Q: The target is a SnoaL-like domain-containing protein from Actinomycetes: MPENPAALFRRATDLLLAHDMAGFTALYADDAVMEFPFVPPGWPQRLEGREAVESYLDGYTDRFDIQRVLDLVVHETTDPQVIVAELAIGGRVLPSGEAYTARYVAVLTVADDRIRHYRDYWNPLPLVAGTTGGSWGPSSPGTPVEGGNA

The starting antibody Fv, numbered sequentially along each chain: VH: QVQLVQSGAEVKKPGASVKVSCKASGYITDNTAISWVRQAPGQGIEWMGWIILYNGRANYAQKVQGRVTMTTDRSTSTAYMDLRSLRSDDTAVYYCAREQAYELFGELRRVLSNVWGQGTTVTVSS VL: DVVMTQSPLSLPVTLGQPASISCRSSQSLVDSKGRTDLNWFQQRPGQSPRRLIYKVSKRDSGVPDRFSGSGSGTDFTLKISRVEAEDVGFYYCMQSTYPHDTFGGGTKVEIK

Predicted starting complex, target first:
């Protein structure tokens, strides 16, 4: 049976908690697009195709140990293929072991049991400000480890 | 969809320069890079280099190092390959290709794509 | 630069029969993290190159499943399980594991 988008997103979250990056990337369609609308210059803005998503996630678990979901709210939309998810996660930055938390909004389009489009609205303000204090955890793969995160 | 349109054919004399353009259309980001290859008549494909559109960072093949300059014009989404001191063995079809390129954890990541320009024939003859 | 050597240079095949192309690198294409970026390209007559295979064995989007890649270290193979008329053209291996991408010399596939 086709999996609804909310169930697929929860399964994606479980794969991240299990550090199963191969399983996570397999949820993306061959031509999937992943976007990051709120990134500073020089950061990845758009990844086209599953190959690009795989490349982006390569080495992610060497840097970030996602340990728990602190909050998850999924909003269905008038398009049954599209959901909006509010997610908060907690874990540790590696190798320092410093604790981090992150909250973000994701907009997903799901078809044929695959993610077709993933738009990650993570908050770059702590990174841009450079002064927001101690540990700053990633909201998504590829978040920098400099500044307050290390 | 991204499409790449290259400038038209050129006939040059030895010692001259040629500048081939590659205009990208569709969705373009800071992560877009353009690779350049060439193919001499009856020969295989030779990589020449790449350039990142956002910051103009380029990397060139050793065989053409010192004779090639790759540039970008972000306002027109166009990459250029300028080859100087032309020789007869520079006669080739020159292709541009789209890549995705970005830095993560101090490592440059490149993802090749199947978006190619139509090719530009450059003939170098006296 | 890494030298890529292909064989055969010319491969006449019968329509509907398999074809196999070999590629050898001058050094191992396995990097310090165990990654291998060996690619296969197709160039049909009069057309731009098209990538078929990346990371040794992964088919690019839209590539028919009759194309497969295999190999490790220094030795790699592209196979076409049943050649079709549209498969006529040149095939190139290309490594992007190490700086300065390098192509093999090419293999011409043609129908007998």
């Amino acid at each position: 049976m086709p999996e609804n988008p909310a169930a697929l997103f929860r399964r994606a979250t479980d794969l991240l908690l299990a550090h199963d990056m191969a399983g996570f990337t397999a949820l993306y369609a061959d031509d999937a697009v992943m976007e990051f609308p709120f990134v500073p210059p020089g950061w990845p803005q758009r990844l086209e195709g599953r190959e690009a998503v795989e490349s982006y996630l390569d080495g992610y678990t060497d840097r970030f140990d996602i340990q728990r979901v602190l909050d998850l709210v999924v909003h269905e939309t008038t398009d049954p293929q599209v959901i909006v998810a509010e997610l908060a996660i907690g874990g540790r930055v590696l190798p320092s072991g410093e604790a981090y938390t992150a909250r973000y909004v994701a907009v997903l389009t799901v078809a044929d049991d695959r993610i077709r489009h993933y738009r990650d609205y993570w908050n770059p303000l702590p990174l841009v400000a450079g002064t927001t204090g101690g540990s700053w955890g990633p909201s998504s793969p590829g978040t920098p480890v400099e500044g307050g995160n290390a | 969809q991204v499409q790449l349109v290259q400038s038209g054919a050129e006939v040059k004399k030895p010692g001259a320069s040629v500048k081939v353009s590659c205009k990208a259309s569709g969705y373009i980001t800071d992560n877009t890079a353009i690779s350049w290859v060439r193919q001499a008549p009856g020969q295989g494909i030779e990589w020449m280099g790449w350039i990142i559109l956002y910051n103009g960072r380029a990397n060139y093949a050793q065989k053409v190092q010192g004779r090639v300059t790759m540039t970008t014009d972000r306002s027109t989404s166009t990459a250029y390959m300028d080859l100087r001191s032309l020789r007869s063995d520079d006669t080739a079809v020159y292709y541009c290709a789209r890549e995705q390129a970005y830095e993560l954890f101090g490592e440059l990541r490149r993802v090749l794509s199947n978006v190619w320009g139509q090719g530009t024939t450059v003939t170098v003859s006296s | 630069d890494v030298v890529m050597t292909q064989s055969p240079l010319s491969l006449p095949v019968t329509l509907g029969q398999p074809a196999s192309i070999s590629c050898r690198s001058s050094q191992s294409l396995v990097d310090s993290k165990g990654r291998t970026d060996l690619n296969w390209f197709q160039q049909r007559p009069g057309q731009s190159p098209r990538r078929l295979i990346y990371k040794v064995s992964k088919r690019d989007s839209g590539v028919p499943d009759r194309f497969s890649g295999s190999g490790s270290g220094t030795d790699f193979t592209l196979k076409i399980s049943r050649v079709e008329a549209e498969d006529v053209g040149f095939y190139y291996c290309m490594q992007s594991t190490y700086p300065h991408d390098t192509f093999g010399g090419g293999t011409k596939v043609e129908i007998k």

A: All structures and binding changes here are computed predictions, not measurements.

Q: What does heavy Tyr27→Glu/heavy Arg109→Lys/light Tyr54→Phe do?

A: Predicted affinity rises, and this mutant becomes the template. In CDR-H1, Glu27 replaces packing against target Arg46 with a salt bridge, a plausible gain despite nearby target Glu48. In CDR-H3, Lys109 loses arginine's hydrogen bonds to the backbone of target Ser55 and Asp58. Light framework residue 54 still rests against target Glu51. No mutation can be credited alone.

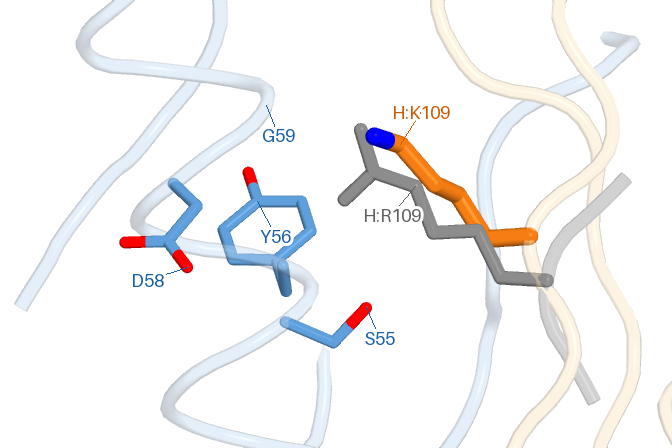
Heavy Arg109→Lys near target Ser55, Asp58 and Gly59, with the old side chain gray, the new orange and the target blue. Only one of the repeated predictions is pictured each time, with dashes for its possible hydrogen bonds; some don't hold up in repeat predictions, and the text doesn't count them.

Q: And heavy Phe105→Lys/Gly106→Val/Lys109→Pro?

A: It ranks far lower, with no reliable docking. In the template, heavy Phe105 lies against target Trp43, Gly59, Tyr60, Arg63 and Phe64. Lysine probably suits that largely aromatic patch poorly, while valine and proline could constrain CDR-H3.

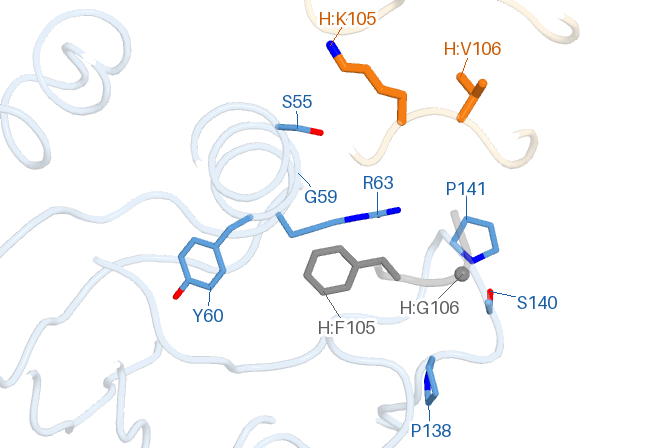
Heavy Phe105→Lys/Gly106→Val laid onto the template's pose, near target Gly59, Tyr60 and Arg63.

Q: How does heavy Tyr102→Asn/heavy Leu112→Phe/light Arg35→Asn fare?

A: Predicted affinity falls sharply. In CDR-H3, Tyr102 covers target Pro44, Leu47 and Tyr56, whereas the smaller asparagine reaches only Pro44. In CDR-L1, losing Arg35 removes salt bridges to target Asp58 and Asp62. Both losses could matter; heavy 112 only grazes target Glu51 either way.

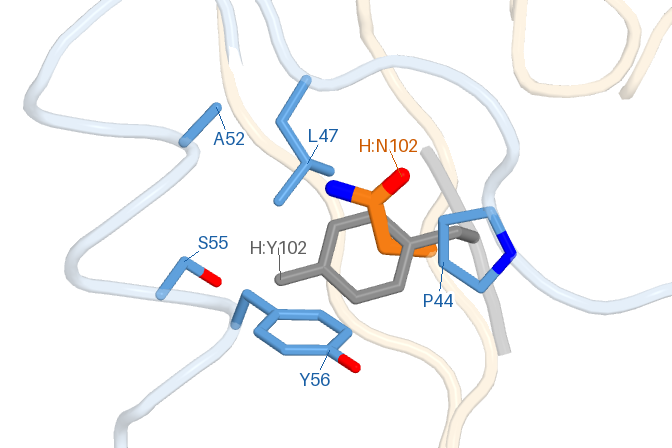
Heavy Tyr102→Asn beside target Pro44, Leu47 and Tyr56.

Q: What about heavy Leu104→Pro/Phe105→Trp/Gly106→Phe?

A: This is predicted to diminish binding greatly, and no trustworthy pose emerges. The template's heavy Leu104 nestles against target Trp43, Tyr56 and Gly59. Proline followed by two bulky rings may distort this stretch of CDR-H3.

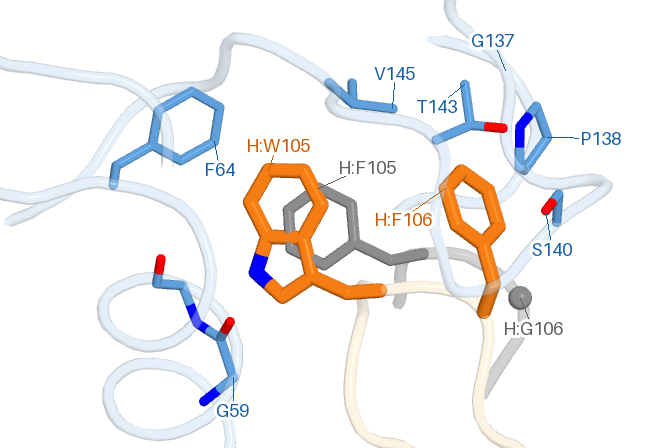
Heavy Phe105→Trp/Gly106→Phe overlaid on the template's pose, near target Gly59, Tyr60 and Phe64.

Q: What follows from heavy Phe105→Gly/heavy Val111→Ile/light Phe54→Leu?

A: Predicted affinity is much lower, and the pose shifts. Heavy Gly105 keeps none of the ring's contacts, the likeliest cause. Heavy Ile111 retains valine's contacts with target Glu51 and Ala52 and adds Ser55, while light Leu54 still meets Glu51.

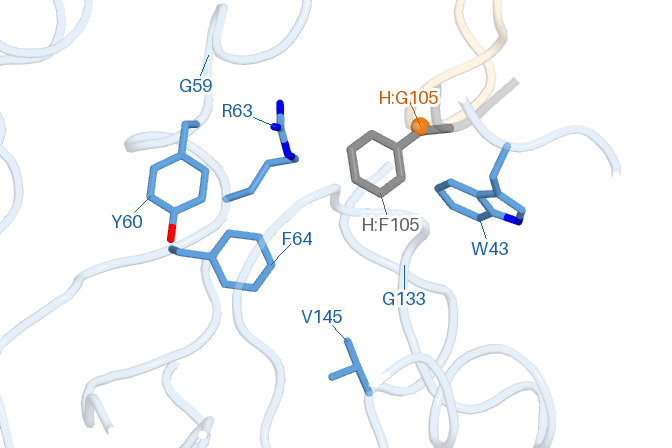
Heavy Phe105→Gly beside target Trp43, Tyr60, Arg63 and Phe64.

Q: And heavy Thr29→Tyr/heavy Asp30→Gly/light Phe54→His?

A: It ranks about the same, so the template stays. In CDR-H1, Tyr29 adds a hydrogen bond to target Arg46, and Gly30 trades packing on target Gln45 for a backbone hydrogen bond. Light His54 still touches target Glu51. Losses elsewhere, including heavy Tyr102's hydrogen bond to target Tyr56, may offset the gains.

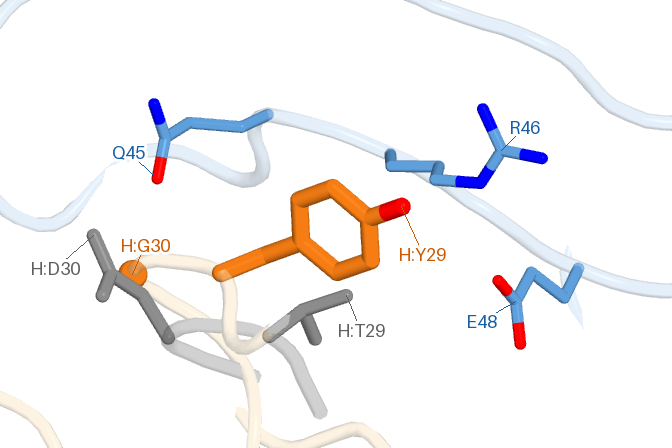
Heavy Thr29→Tyr/Asp30→Gly near target Gln45 and Arg46.

Q: What happens with heavy Asp30→Ser/Tyr102→His/Leu104→Met?

A: Predicted affinity falls steeply, and the binder cannot be placed reliably. Heavy 102 and 104 both contact target Tyr56 in the template, so a smaller, more polar ring and a more flexible chain may loosen that fit. Heavy 30 seems less responsible, having tolerated glycine.

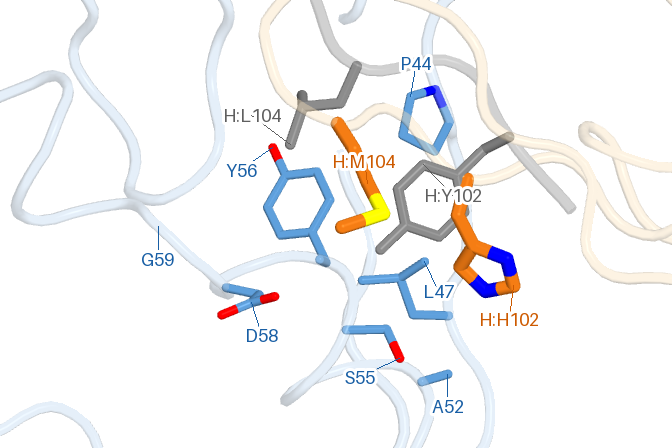
Heavy Tyr102→His/Leu104→Met near target Pro44, Leu47 and Tyr56.

Q: How about heavy Glu27→Asp/Gly106→Ser/Val111→Tyr?

A: This mutant ranks far lower. The shorter heavy Asp27 loses the salt bridge to target Arg46 here. Heavy Tyr111 adds a hydrogen bond to target Ser55, and heavy 106 has no lasting contact before or after. The lost bridge or an altered loop shape could be responsible.

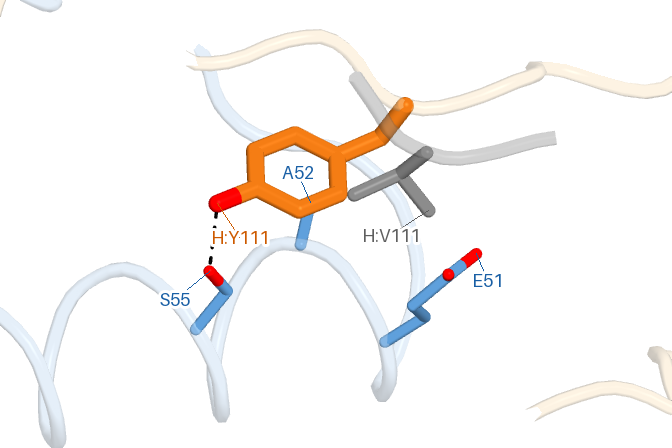
Heavy Val111→Tyr beside target Glu51, Ala52 and Ser55.

Q: What does heavy Tyr102→Trp/heavy Leu112→Phe/light Lys55→Phe give?

A: Predicted affinity is essentially unchanged, and the template is kept. Heavy Trp102 loses tyrosine's hydrogen bond but preserves its packing, extending it to target Ala52 and Ser55. Heavy Phe112 remains peripheral. In CDR-L2, Phe55 gives up a salt bridge to target Glu54, while heavy Lys109 gains one to target Asp58.

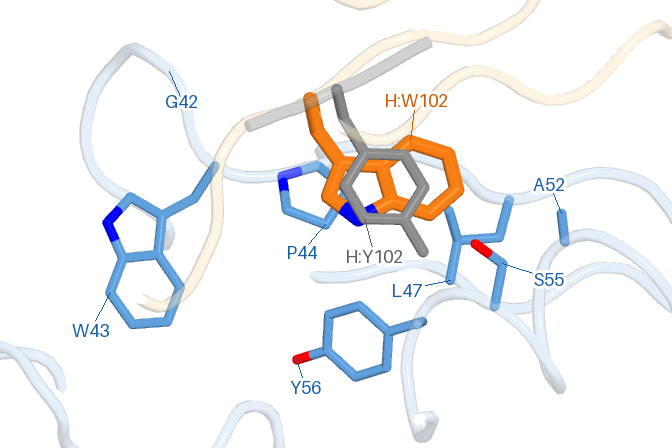
Heavy Tyr102→Trp among target Pro44, Leu47, Ala52, Ser55 and Tyr56.

Q: And heavy Glu27→Asp/heavy Leu104→Ile/light Lys33→Pro?

A: It is predicted to diminish binding markedly. Heavy Asp27 does bridge to target Arg46 this time. However, heavy Ile104, branched nearer its backbone, keeps target Tyr56 but loses Trp43 and Gly59. Light Pro33 loses contact with target Asp62, as does the salt bridge from light Arg35. These losses may add up.

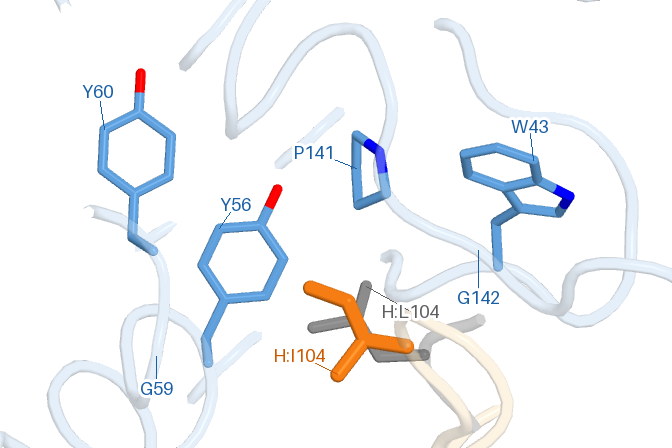
Heavy Leu104→Ile near target Trp43, Tyr56 and Gly59.

Q: What about heavy Glu103→Tyr/light Phe54→Tyr/light Val56→Ile?

A: Predicted affinity is higher, making this the new template. Heavy Glu103 only brushes the target's Gly42–Pro44 loop; tyrosine packs against Gly42, and their backbones hydrogen-bond. Heavy Asn31 and heavy Tyr54 also gain contacts. Light 54 returns to its starting residue, still against target Glu51, and light 56 stays clear of the target. Heavy Tyr103 is the likeliest contributor, though it is not isolated.

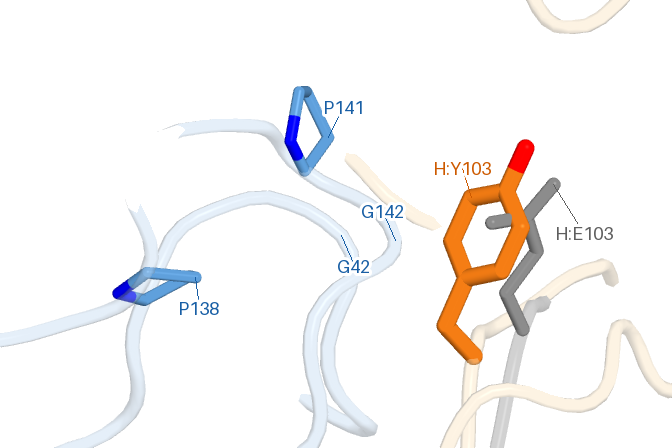
Heavy Glu103→Tyr near target Gly42, Pro141 and Gly142.

Q: How does heavy Glu27→Tyr/heavy Tyr102→Trp/light Pro99→Glu do?

A: It ranks far lower and docks differently. Heavy Tyr27 leaves target Arg46 and merely skims Ser55. Heavy Trp102 abandons target Pro44 and Leu47 for Gly59 and Tyr60, keeping Tyr56. Light 99, in CDR-L3, makes no stable contact in either form.

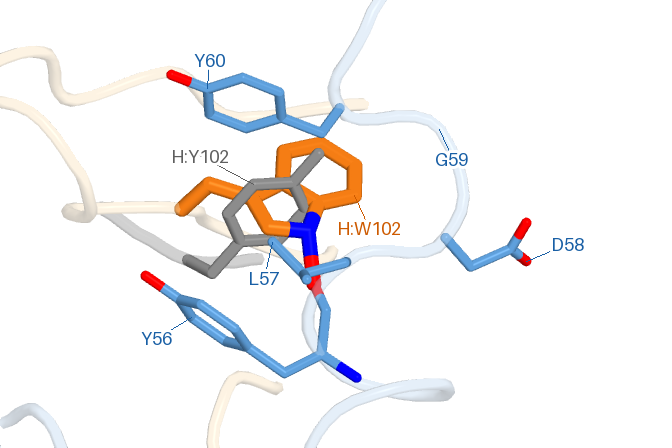
Heavy Tyr102→Trp near target Tyr56, Gly59 and Tyr60, with the old binder laid onto the new pose.

Q: And heavy Glu27→Tyr/Ala58→Thr/Tyr102→Trp?

A: Predicted affinity falls a long way, with no dependable pose. Heavy Ala58, in CDR-H2, has no lasting target contact in the template, so suspicion rests on the other two mutations, which remove the salt bridge to target Arg46 and enlarge the ring at heavy 102.

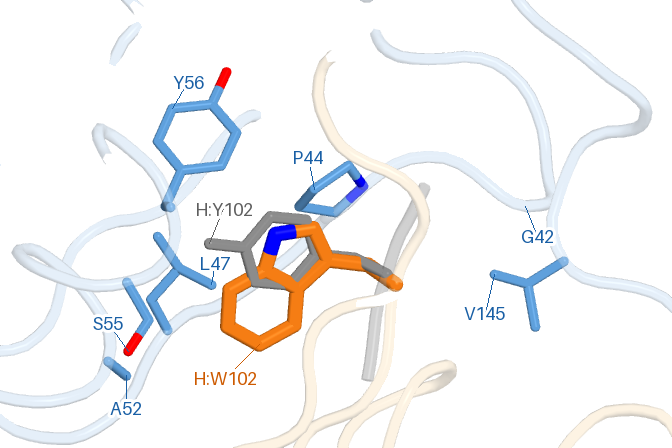
Heavy Tyr102→Trp near target Pro44, Leu47 and Tyr56.

Q: What about heavy Glu27→Tyr/Arg57→Glu/Tyr102→Trp?

A: Predicted affinity is again far lower, and the docking uncertain. Heavy Arg57 also sits away from the target in CDR-H2. A similar fall with different accompanying mutations implicates the shared pair at heavy 27 and 102.

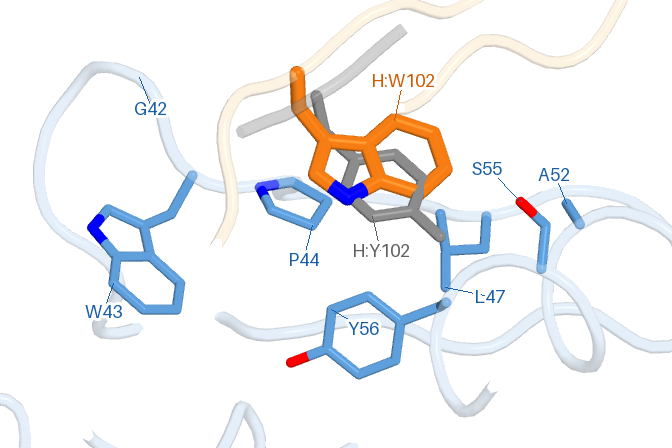
Heavy Tyr102→Trp beside target Trp43, Pro44, Leu47 and Tyr56.

Q: And heavy Tyr102→Trp/light Asp37→Gln/light Tyr98→His?

A: It ranks level with the template, which stays. Heavy Trp102 covers target Pro44, Leu47, Ala52, Ser55 and Tyr56, perhaps compensating for tyrosine's lost hydrogen bonds. Neither light position has a lasting contact. Tryptophan thus seems tolerated alongside heavy Glu27, suggesting that losing the glutamate, alone or combined with tryptophan, explains the three preceding falls.

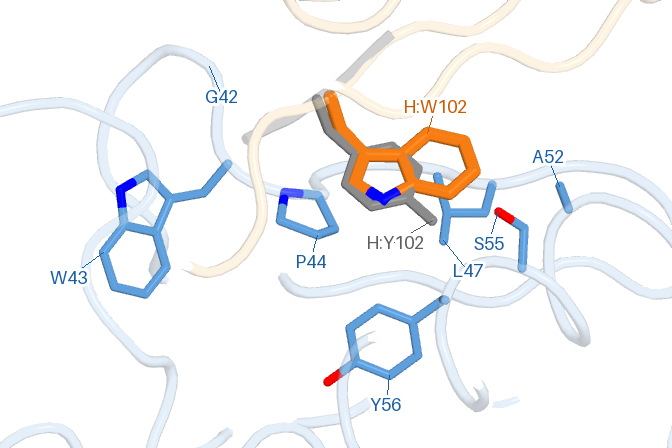
Heavy Tyr102→Trp among target Pro44, Leu47, Ala52, Ser55 and Tyr56.

Q: Which design is best overall?

A: The one carrying heavy Tyr27→Glu/heavy Glu103→Tyr/heavy Arg109→Lys/light Val56→Ile, with a confidently modelled interface and predicted affinity far higher than at the start: VH: QVQLVQSGAEVKKPGASVKVSCKASGEITDNTAISWVRQAPGQGIEWMGWIILYNGRANYAQKVQGRVTMTTDRSTSTAYMDLRSLRSDDTAVYYCAREQAYYLFGELKRVLSNVWGQGTTVTVSS VL: DVVMTQSPLSLPVTLGQPASISCRSSQSLVDSKGRTDLNWFQQRPGQSPRRLIYKISKRDSGVPDRFSGSGSGTDFTLKISRVEAEDVGFYYCMQSTYPHDTFGGGTKVEIK

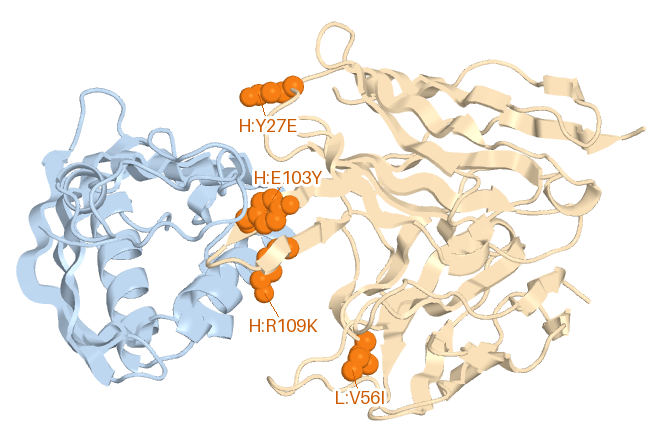
The final complex, target pale blue and binder pale orange, with side chains that differ from the start as orange spheres.

Q: What does this target want from a binder?

A: The predictions favor a hydrophobic CDR-H3 flanked by complementary charges, though every position is judged from combined mutations. Heavy 102 suits a large aromatic, tyrosine or tryptophan, over target Pro44, Leu47 and Tyr56. Tyrosine at heavy 103 meets target Gly42, while heavy Leu104 and Phe105 cover the patch formed by target Trp43, Tyr56, Arg63 and Phe64.

Around this core, they favor glutamate at heavy 27 facing target Arg46, and positive side chains at light 35, 51 and 58 facing target Asp58, Asp62, Glu51 and Glu54. Heavy 29, 30 and 112 and light 54 appear more forgiving. They disfavor small or polar replacements at heavy 102 and 105, substitutions at heavy Leu104 or Gly106, prolines in CDR-H3, and giving up heavy Glu27.